The target is a bacterial phosphoribosylglycinamide formyltransferase.

Target sequence: MDPLPRIRAICLDLPECSERLSHGCPTFFVRTKKSFVKYIPSGYDEPGPTIWCPAPEGVQGELVDAEPTRFFVPPYVGHSGWIGVRLDIDPDWNEFTEIIRDAYRRVAPKKLVAELD

Starting nanobody, numbered sequentially rather than by an antibody scheme: EVQLLESGGGEVQPGGSLRLSCAASGFTFSSYSMSWYRQAPGKQREWVSTISSGGVTSYAESVKGRFTISRDNAKNTLYLQMSSLRAEDTAVYYCATQQIYFPGLRLGIRRYWGQGTLVTVKP

Backbone model:
Amino acid sequence: MDPLPRIRAICLDLPECSERLSHGCPTFFVRTKKSFVKYIPSGYDEPGPTIWCPAPEGVQGELVDAEPTRFFVPPYVGHSGWIGVRLDIDPDWNEFTEIIRDAYRRVAPKKLVAELD
Amino acid sequence: EVQLLESGGGEVQPGGSLRLSCAASGFTFSSYSMSWYRQAPGKQREWVSTISSGGVTSYAESVKGRFTISRDNAKNTLYLQMSSLRAEDTAVYYCATQQIYFPGLRLGIRRYWGQGTLVTVKP
Repeated sequence: MDPLPRIRAICLDLPECSERLSHGCPTFFVRTKKSFVKYIPSGYDEPGPTIWCPAPEGVQGELVDAEPTRFFVPPYVGHSGWIGVRLDIDPDWNEFTEIIRDAYRRVAPKKLVAELD
Repeated sequence: EVQLLESGGGEVQPGGSLRLSCAASGFTFSSYSMSWYRQAPGKQREWVSTISSGGVTSYAESVKGRFTISRDNAKNTLYLQMSSLRAEDTAVYYCATQQIYFPGLRLGIRRYWGQGTLVTVKP
């Protein structure tokens, strides 16, 4: 099952979210300025499809250490504390939704976060 | 309450084998990843191996080819088959699981640990 339509639906339901390609990958932005989810097709950084998104300070290391089959340090943005999330390992779409909503809250203006909650 | 209880530790000669078990209760075992960690005297606890709920495995480089993680979801039990044991494998081995959760709407992780079982590889 192709996960991109489902990722797209979750992201575009968020206030003032837009999508455009960045380096050939579907990327989701708040107010066209700050990205919070990048969709990576199969075969780029992992055998299956993934997303890259920001995570709370210190959480990248904890997740990758605890769940190395499902989470990883993505290239380029990994130094900024972003996580990679494999979408094909025991997928839990409620979990993915909450991870994406957390990523949005991390980059969005407080007024928009209030609309979400 | 999540409870994890390891067993199967003991003394073994170099090159020997042991099978560790971890009995799990207090959560839906089949829905969560399970891991083994170990801690040698005077060292930090280190990751050994993880098995996802769907059976995907990953291993620390130091144990690849010698250790096999497995799970029996019907028995709520995690296993670690250790072979070709070396002195460097001497440690207390811990069973672990984790839950991703969102305290205050922020992504977090909660870790649960067993009390450990000692593996000693004789010199």

All structures and binding effects described here are computed predictions, not laboratory measurements.

## Trial 1: F102→M

F102→M, in CDR3, gives a far poorer predicted binder than the starting design, which remains the incumbent. The phenylalanine rests against E98 and I99 on a target helix. With methionine the complex cannot be modelled reliably, so a flexible chain may be an inadequate substitute for the flat ring.

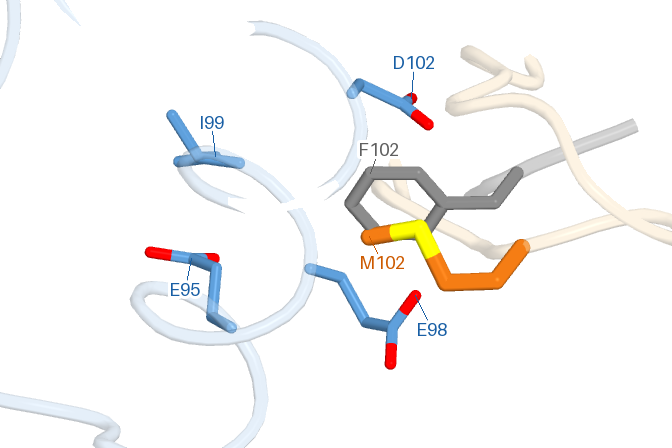
F102→M near target E95, E98, I99 and D102, with the old side chain gray, the new one orange and target residues blue. Throughout, dashed lines are the polar contacts of just the one model drawn; only those that persist from model to model count as bonds in the text.

## Trial 2: I100→W + L105→F + R111→K

Predicted affinity is far lower with I100→W + L105→F + R111→K, all in CDR3. In the incumbent, I100 contacts target L63 and F71, L105 lies against target R105 with a backbone hydrogen bond, and R111 meets target A66. The variant has no dependable placement. Tryptophan may be too bulky, but the three effects cannot be separated.

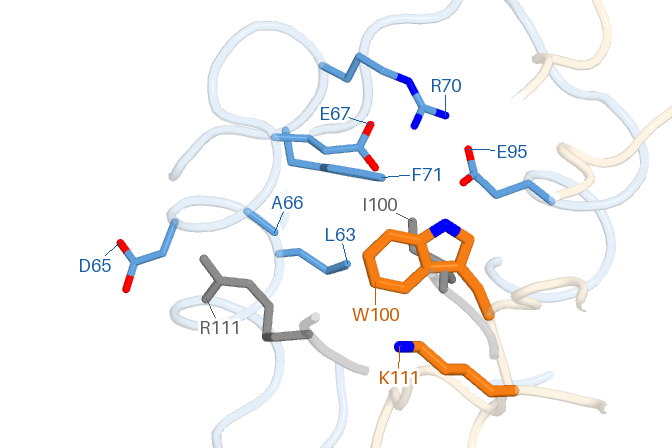
I100→W and R111→K with target L63, D65, A66, E67, R70, F71 and E95.

## Trial 3: I109→L

The CDR3 mutation I109→L is predicted to destabilize the complex severely. Isoleucine sits against the helical target residues E62 and L63, whereas the leucine variant has no trustworthy binding geometry. Size and hydrophobicity hardly change, which suggests that the position of the branch matters.

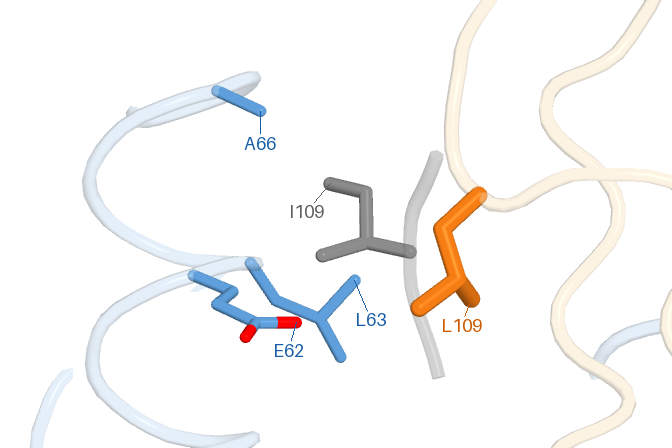
I109→L beside target E62, L63 and A66.

## Trial 4: S53→H

S53→H, in CDR2, is predicted to be neutral and is not kept. Serine hydrogen-bonds to the target loop residue D90 through its backbone and side chain, while histidine simply leans against it. The added surface may compensate, or those bonds may contribute little.

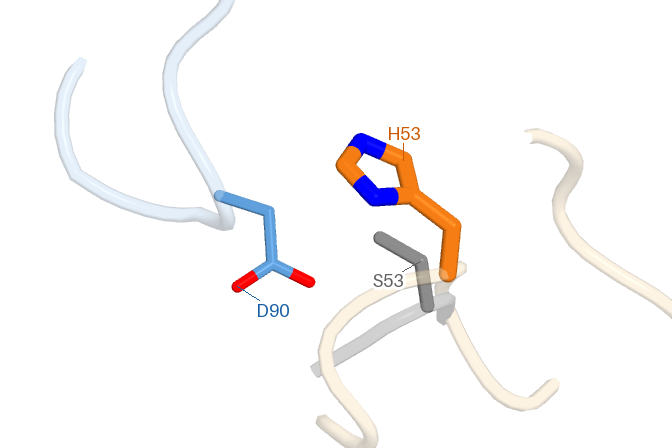
S53→H beside target D90.

## Trial 5: Q98→A

With Q98→A in CDR3, the design is a better predicted binder and becomes the incumbent. Glutamine presses against target A66 and E67, hydrogen-bonding to E67 and the A66 backbone. Alanine hardly reaches either, while binder T50 gains contact with target T69. A smaller residue may let the surfaces settle together in a way that outweighs the lost bonds.

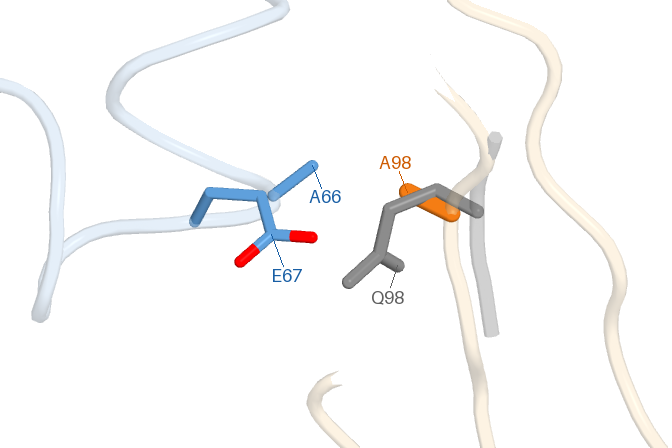
Q98→A facing target A66 and E67.

## Trial 6: S58→L

S58→L, in CDR2, is predicted to stabilize the complex and is carried forward. Serine only grazes target T69, but leucine lies against both P68 and T69. The longer nonpolar side chain plausibly helps by covering more of this target loop.

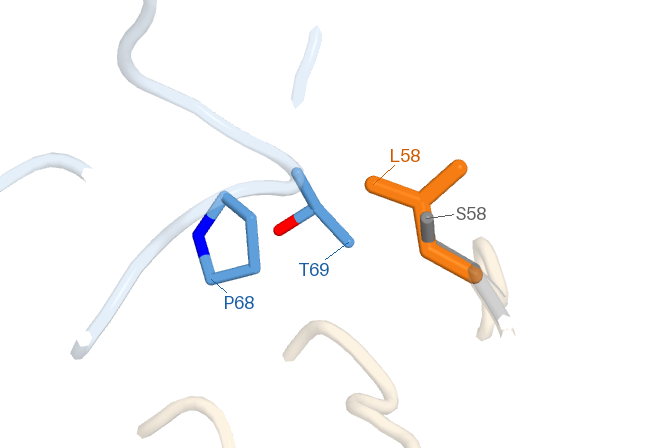
S58→L next to target P68 and T69.

## Trial 7: S33→G

Predicted affinity is essentially unchanged by S33→G in CDR1, so the incumbent stands. The serine's hydrogen bond to target E67 disappears, and glycine makes no lasting contact. That bond seems dispensable, perhaps because water can satisfy the glutamate equally well.

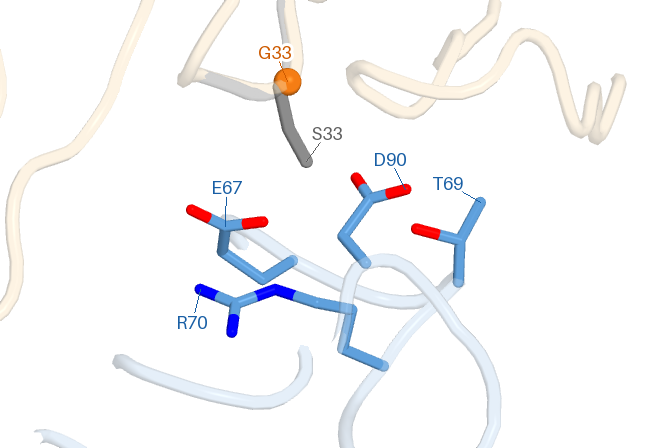
S33→G with target E67, T69, R70 and D90.

## Trial 8: I100→M

I100→M, in CDR3, is predicted to be deleterious. Isoleucine contacts target L63, F71 and E95, and methionine keeps these while also reaching I99. The contacts alone do not explain the loss, though ordering a more flexible side chain may carry a cost.

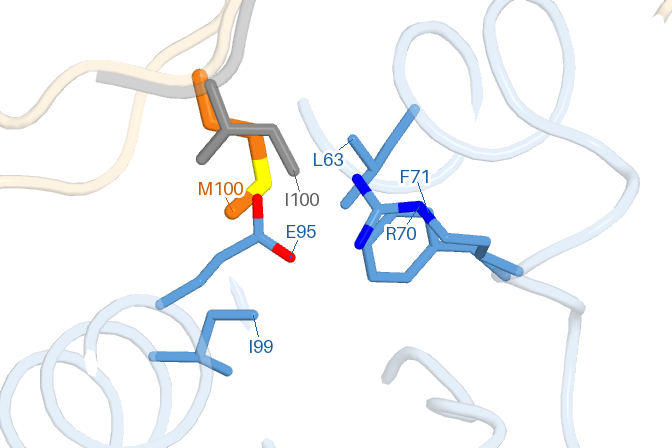
I100→M among target L63, R70, F71, E95 and I99.

## Trial 9: S52→T + L58→A + L105→G

The combination S52→T + L58→A + L105→G is predicted to be beneficial and becomes the incumbent. In CDR2, T52 preserves the serine's contact with target T69 and hydrogen bond to D90, while A58 gives up most contact with target P68 and T69. In CDR3, G105 loses the packing and backbone hydrogen bond with target R105.

Elsewhere, binder L107 reaches target I99, and binder R111 forms a salt bridge with target E62. Binder Y37 loses a hydrogen bond to target D65, and binder T50 leaves target P68. Glycine may let CDR3 reseat itself, but this trial isolates none of the mutations.

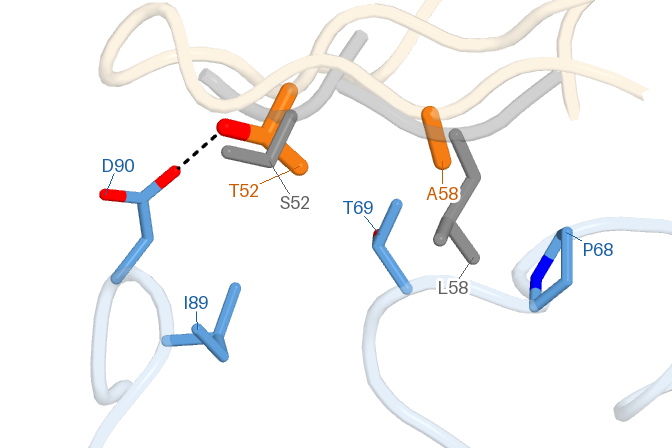
S52→T and L58→A with target P68, T69, I89 and D90.

## Trial 10: G105→E

G105→E yields a poorer predicted binder, so glycine stays. Where glycine only skims target D102 and R105, glutamate lies along R105 and forms a salt bridge with it. However, binder L107 loses contact with target I99, suggesting that the seating of CDR3 matters more than the added charge pair.

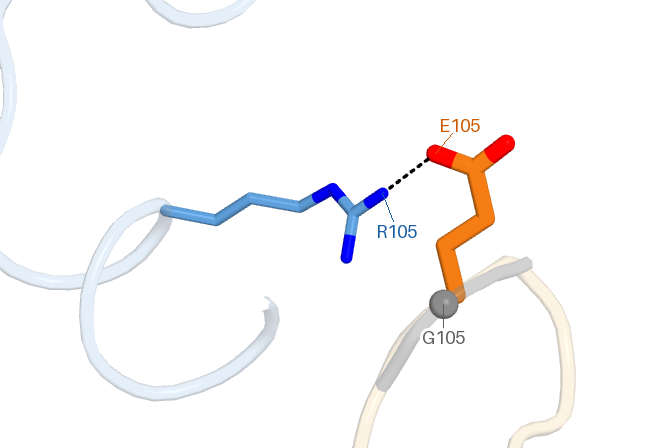
G105→E beside target R105.

## Trial 11: A58→L

Restoring leucine with A58→L leaves predicted affinity about the same, and alanine is retained. Leucine again covers target P68 and T69, which alanine largely leaves free. Its earlier advantage over serine does not extend to alanine in this background, for reasons the contacts do not reveal.

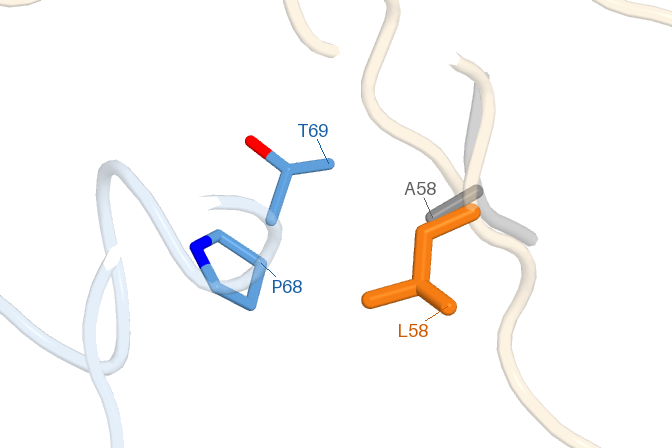
A58→L next to target P68 and T69.

## Trial 12: I100→L + G105→D + R111→F

Together, I100→L + G105→D + R111→F are predicted to be strongly deleterious. The incumbent's I100 contacts target L63 and F71, G105 makes little contact, and R111 forms salt bridges with target E62 and D65. No reliable complex emerges for the variant. Altered branching, an added acid and a lost positive charge could each contribute.

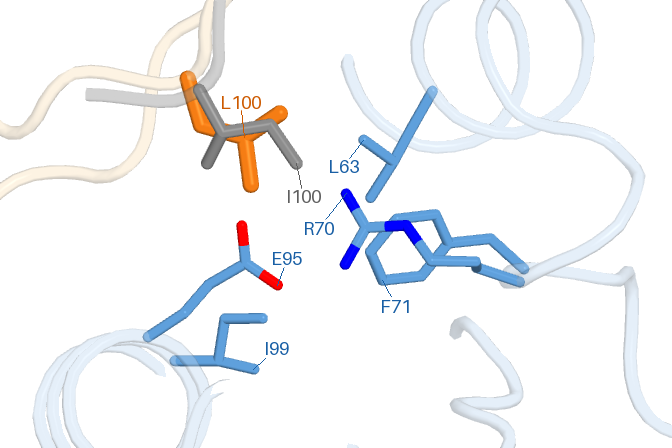
I100→L among target L63, R70, F71, E95 and I99.

## Trial 13: T52→S

The CDR2 reversion T52→S is predicted to be neutral and is not adopted. Serine keeps the hydrogen bond to target D90 but loses contact with T69. Binder Y37 and T50 regain their contacts with target D65 and P68, while binder R111 loses its salt bridge to target E62. Threonine's methyl group appears to offer little net benefit.

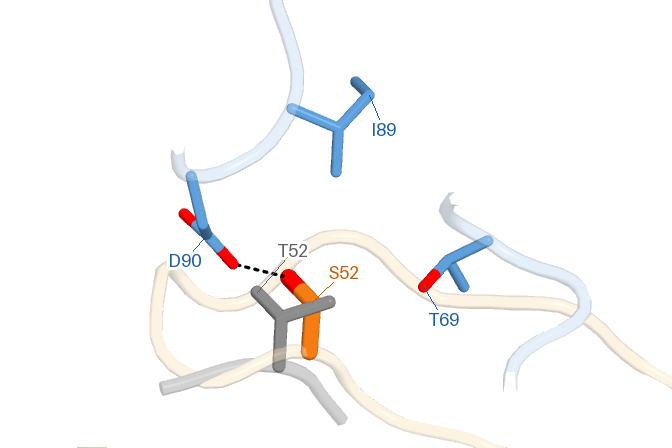
T52→S with target T69, I89 and D90.

## Trial 14: F102→Y

F102→Y makes the design a far poorer predicted binder. Tyrosine still meets target E98 but loses the phenylalanine's contact with I99. The added hydroxyl may be hard to accommodate, displacing the ring from its hydrophobic partner.

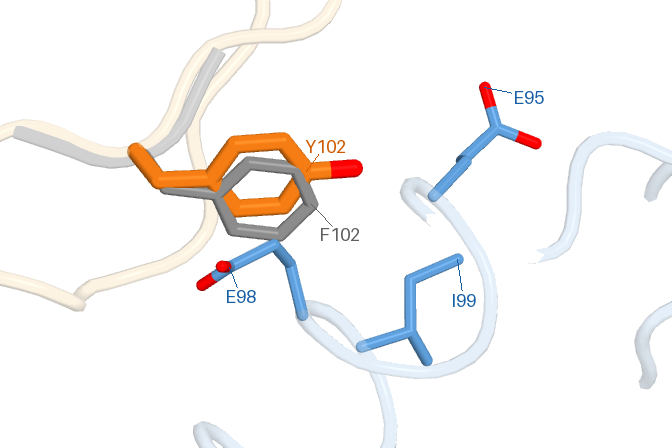
F102→Y beside target E95, E98 and I99.

## Trial 15: F102→H

Predicted affinity falls sharply with F102→H. Histidine keeps contact with target E98 and adds a hydrogen bond to target D102, but no longer reaches I99. The salt bridge between binder R111 and target E62 also goes. A polar bond apparently cannot replace the fit of the nonpolar ring.

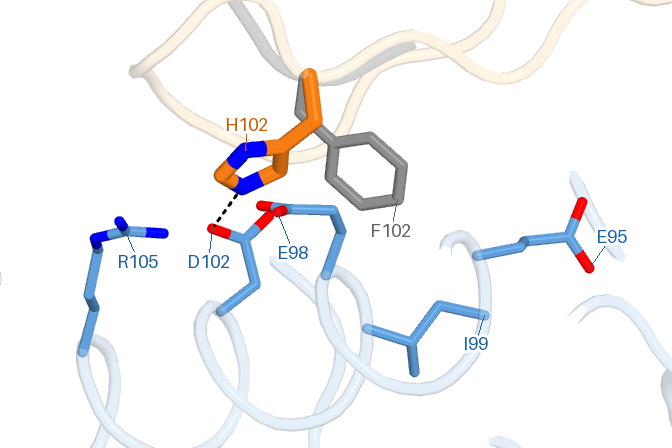
F102→H with target E95, E98, I99, D102 and R105.

## Trial 16: S33→I + I100→L + F102→M

S33→I + I100→L + F102→M is predicted to destabilize the complex greatly. The original residues supply a hydrogen bond to target E67 and packing against L63, F71, E98 and I99, while the variant's placement is too uncertain to interpret. F102→M was very damaging alone in the starting design and may be sufficient here.

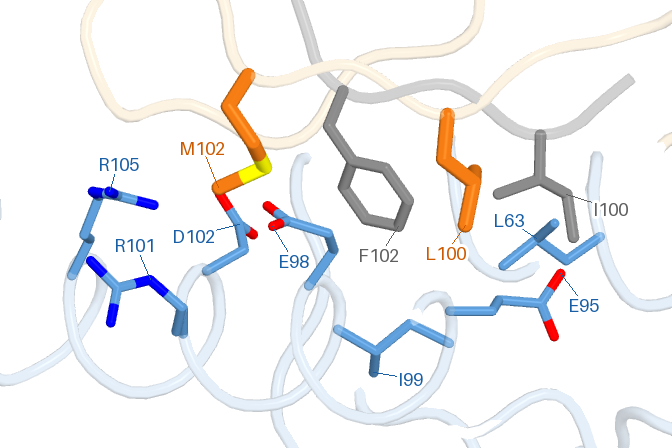
I100→L and F102→M with target L63, E95, E98, I99, R101, D102 and R105.

## Trial 17: T52→S + S53→P + A58→L

The CDR2 set T52→S + S53→P + A58→L gives a comparable predicted binder, and the incumbent stays. S52 keeps the hydrogen bond to target D90, P53 fits against D90 more closely than serine, and L58 reaches target P68. Binder Y37 and T50 recover contacts with target D65 and P68. This loop seems to tolerate several arrangements.

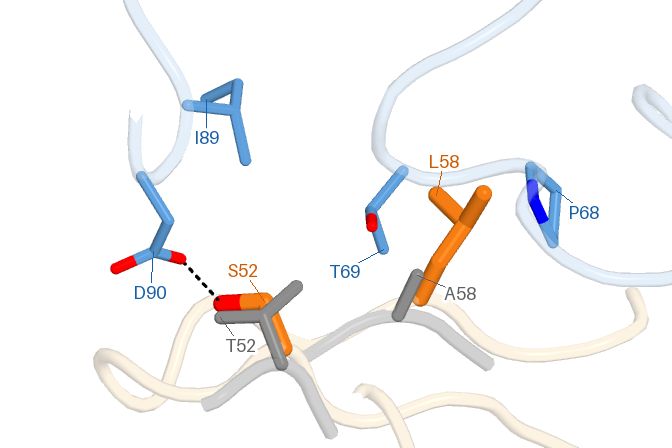
T52→S and A58→L with target P68, T69, I89 and D90.

## Trial 18: R111→E

Reversing a CDR3 charge with R111→E is predicted to be highly deleterious. Arginine forms salt bridges with target E62 and D65 and rests against D65 and A66, whereas glutamate only brushes E62 and A66. Repulsion from this acidic helix probably compounds the loss of those bridges.

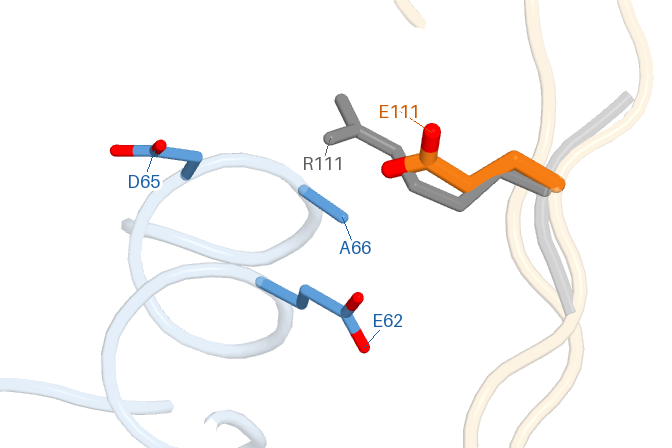
R111→E facing target E62, D65 and A66.

## Trial 19: S33→N

S33→N, in CDR1, is predicted to be neutral and is not kept. Asparagine preserves the hydrogen bond to target E67 and adds packing against it. Binder Y37 gains a hydrogen bond to the target A66 backbone, and binder I100 reaches target E95, yet these additions bring no evident advantage.

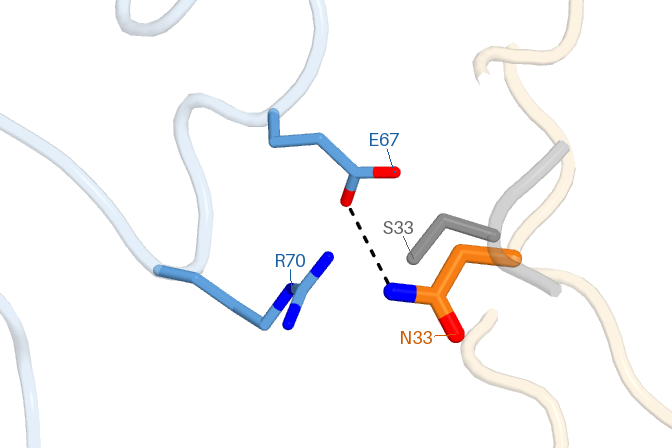
S33→N beside target E67 and R70.

## Final design

The best design is the incumbent from trial 9, a far better predicted binder than the start. Its net mutations are S52→T + S58→A + Q98→A + L105→G, and its interface is modelled with confidence.

Final sequence: EVQLLESGGGEVQPGGSLRLSCAASGFTFSSYSMSWYRQAPGKQREWVSTITSGGVTAYAESVKGRFTISRDNAKNTLYLQMSSLRAEDTAVYYCATAQIYFPGGRLGIRRYWGQGTLVTVKP

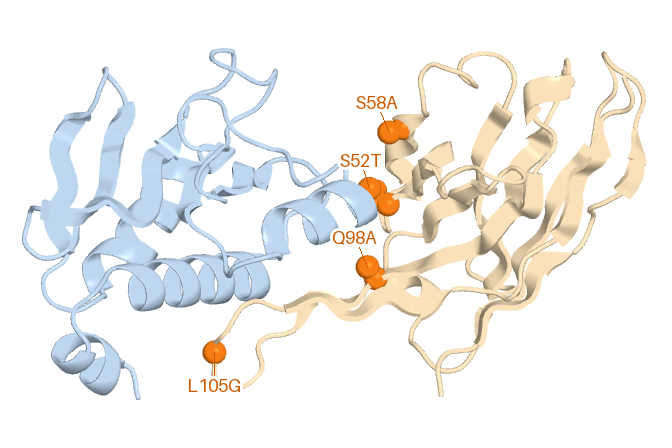
The whole final complex, with the target pale blue, the binder pale orange and side chains that differ from the start as orange spheres.

## What this target wants from a binder

The predictions favor a CDR3 with precisely shaped hydrophobic side chains against the target's helices: isoleucine at 100 on target L63 and the loop residue F71, phenylalanine at 102 on target E98 and I99, and isoleucine at 109 on target E62 and L63. Arginine at 111 complements target E62 and D65. Binder L107, never varied, contacts target P56, V59, I99 and D102.

Small residues are favored at binder 98 and probably 105. Alanine at 98 helps by itself, while glycine's benefit is inferred from the neutral reversions at 52 and 58 and the poorer result with glutamate. Binder positions 33, 52, 53 and 58 are more permissive, although both residues tried at 52 hydrogen-bond to target D90.

The predictions argue against polar rings at binder 102, methionine at 100 or 102, leucine at 109, and glutamate at 105 or 111. Conservative swaps in the hydrophobic patch can be costly, and an extra hydrogen bond or salt bridge does not ensure higher predicted affinity.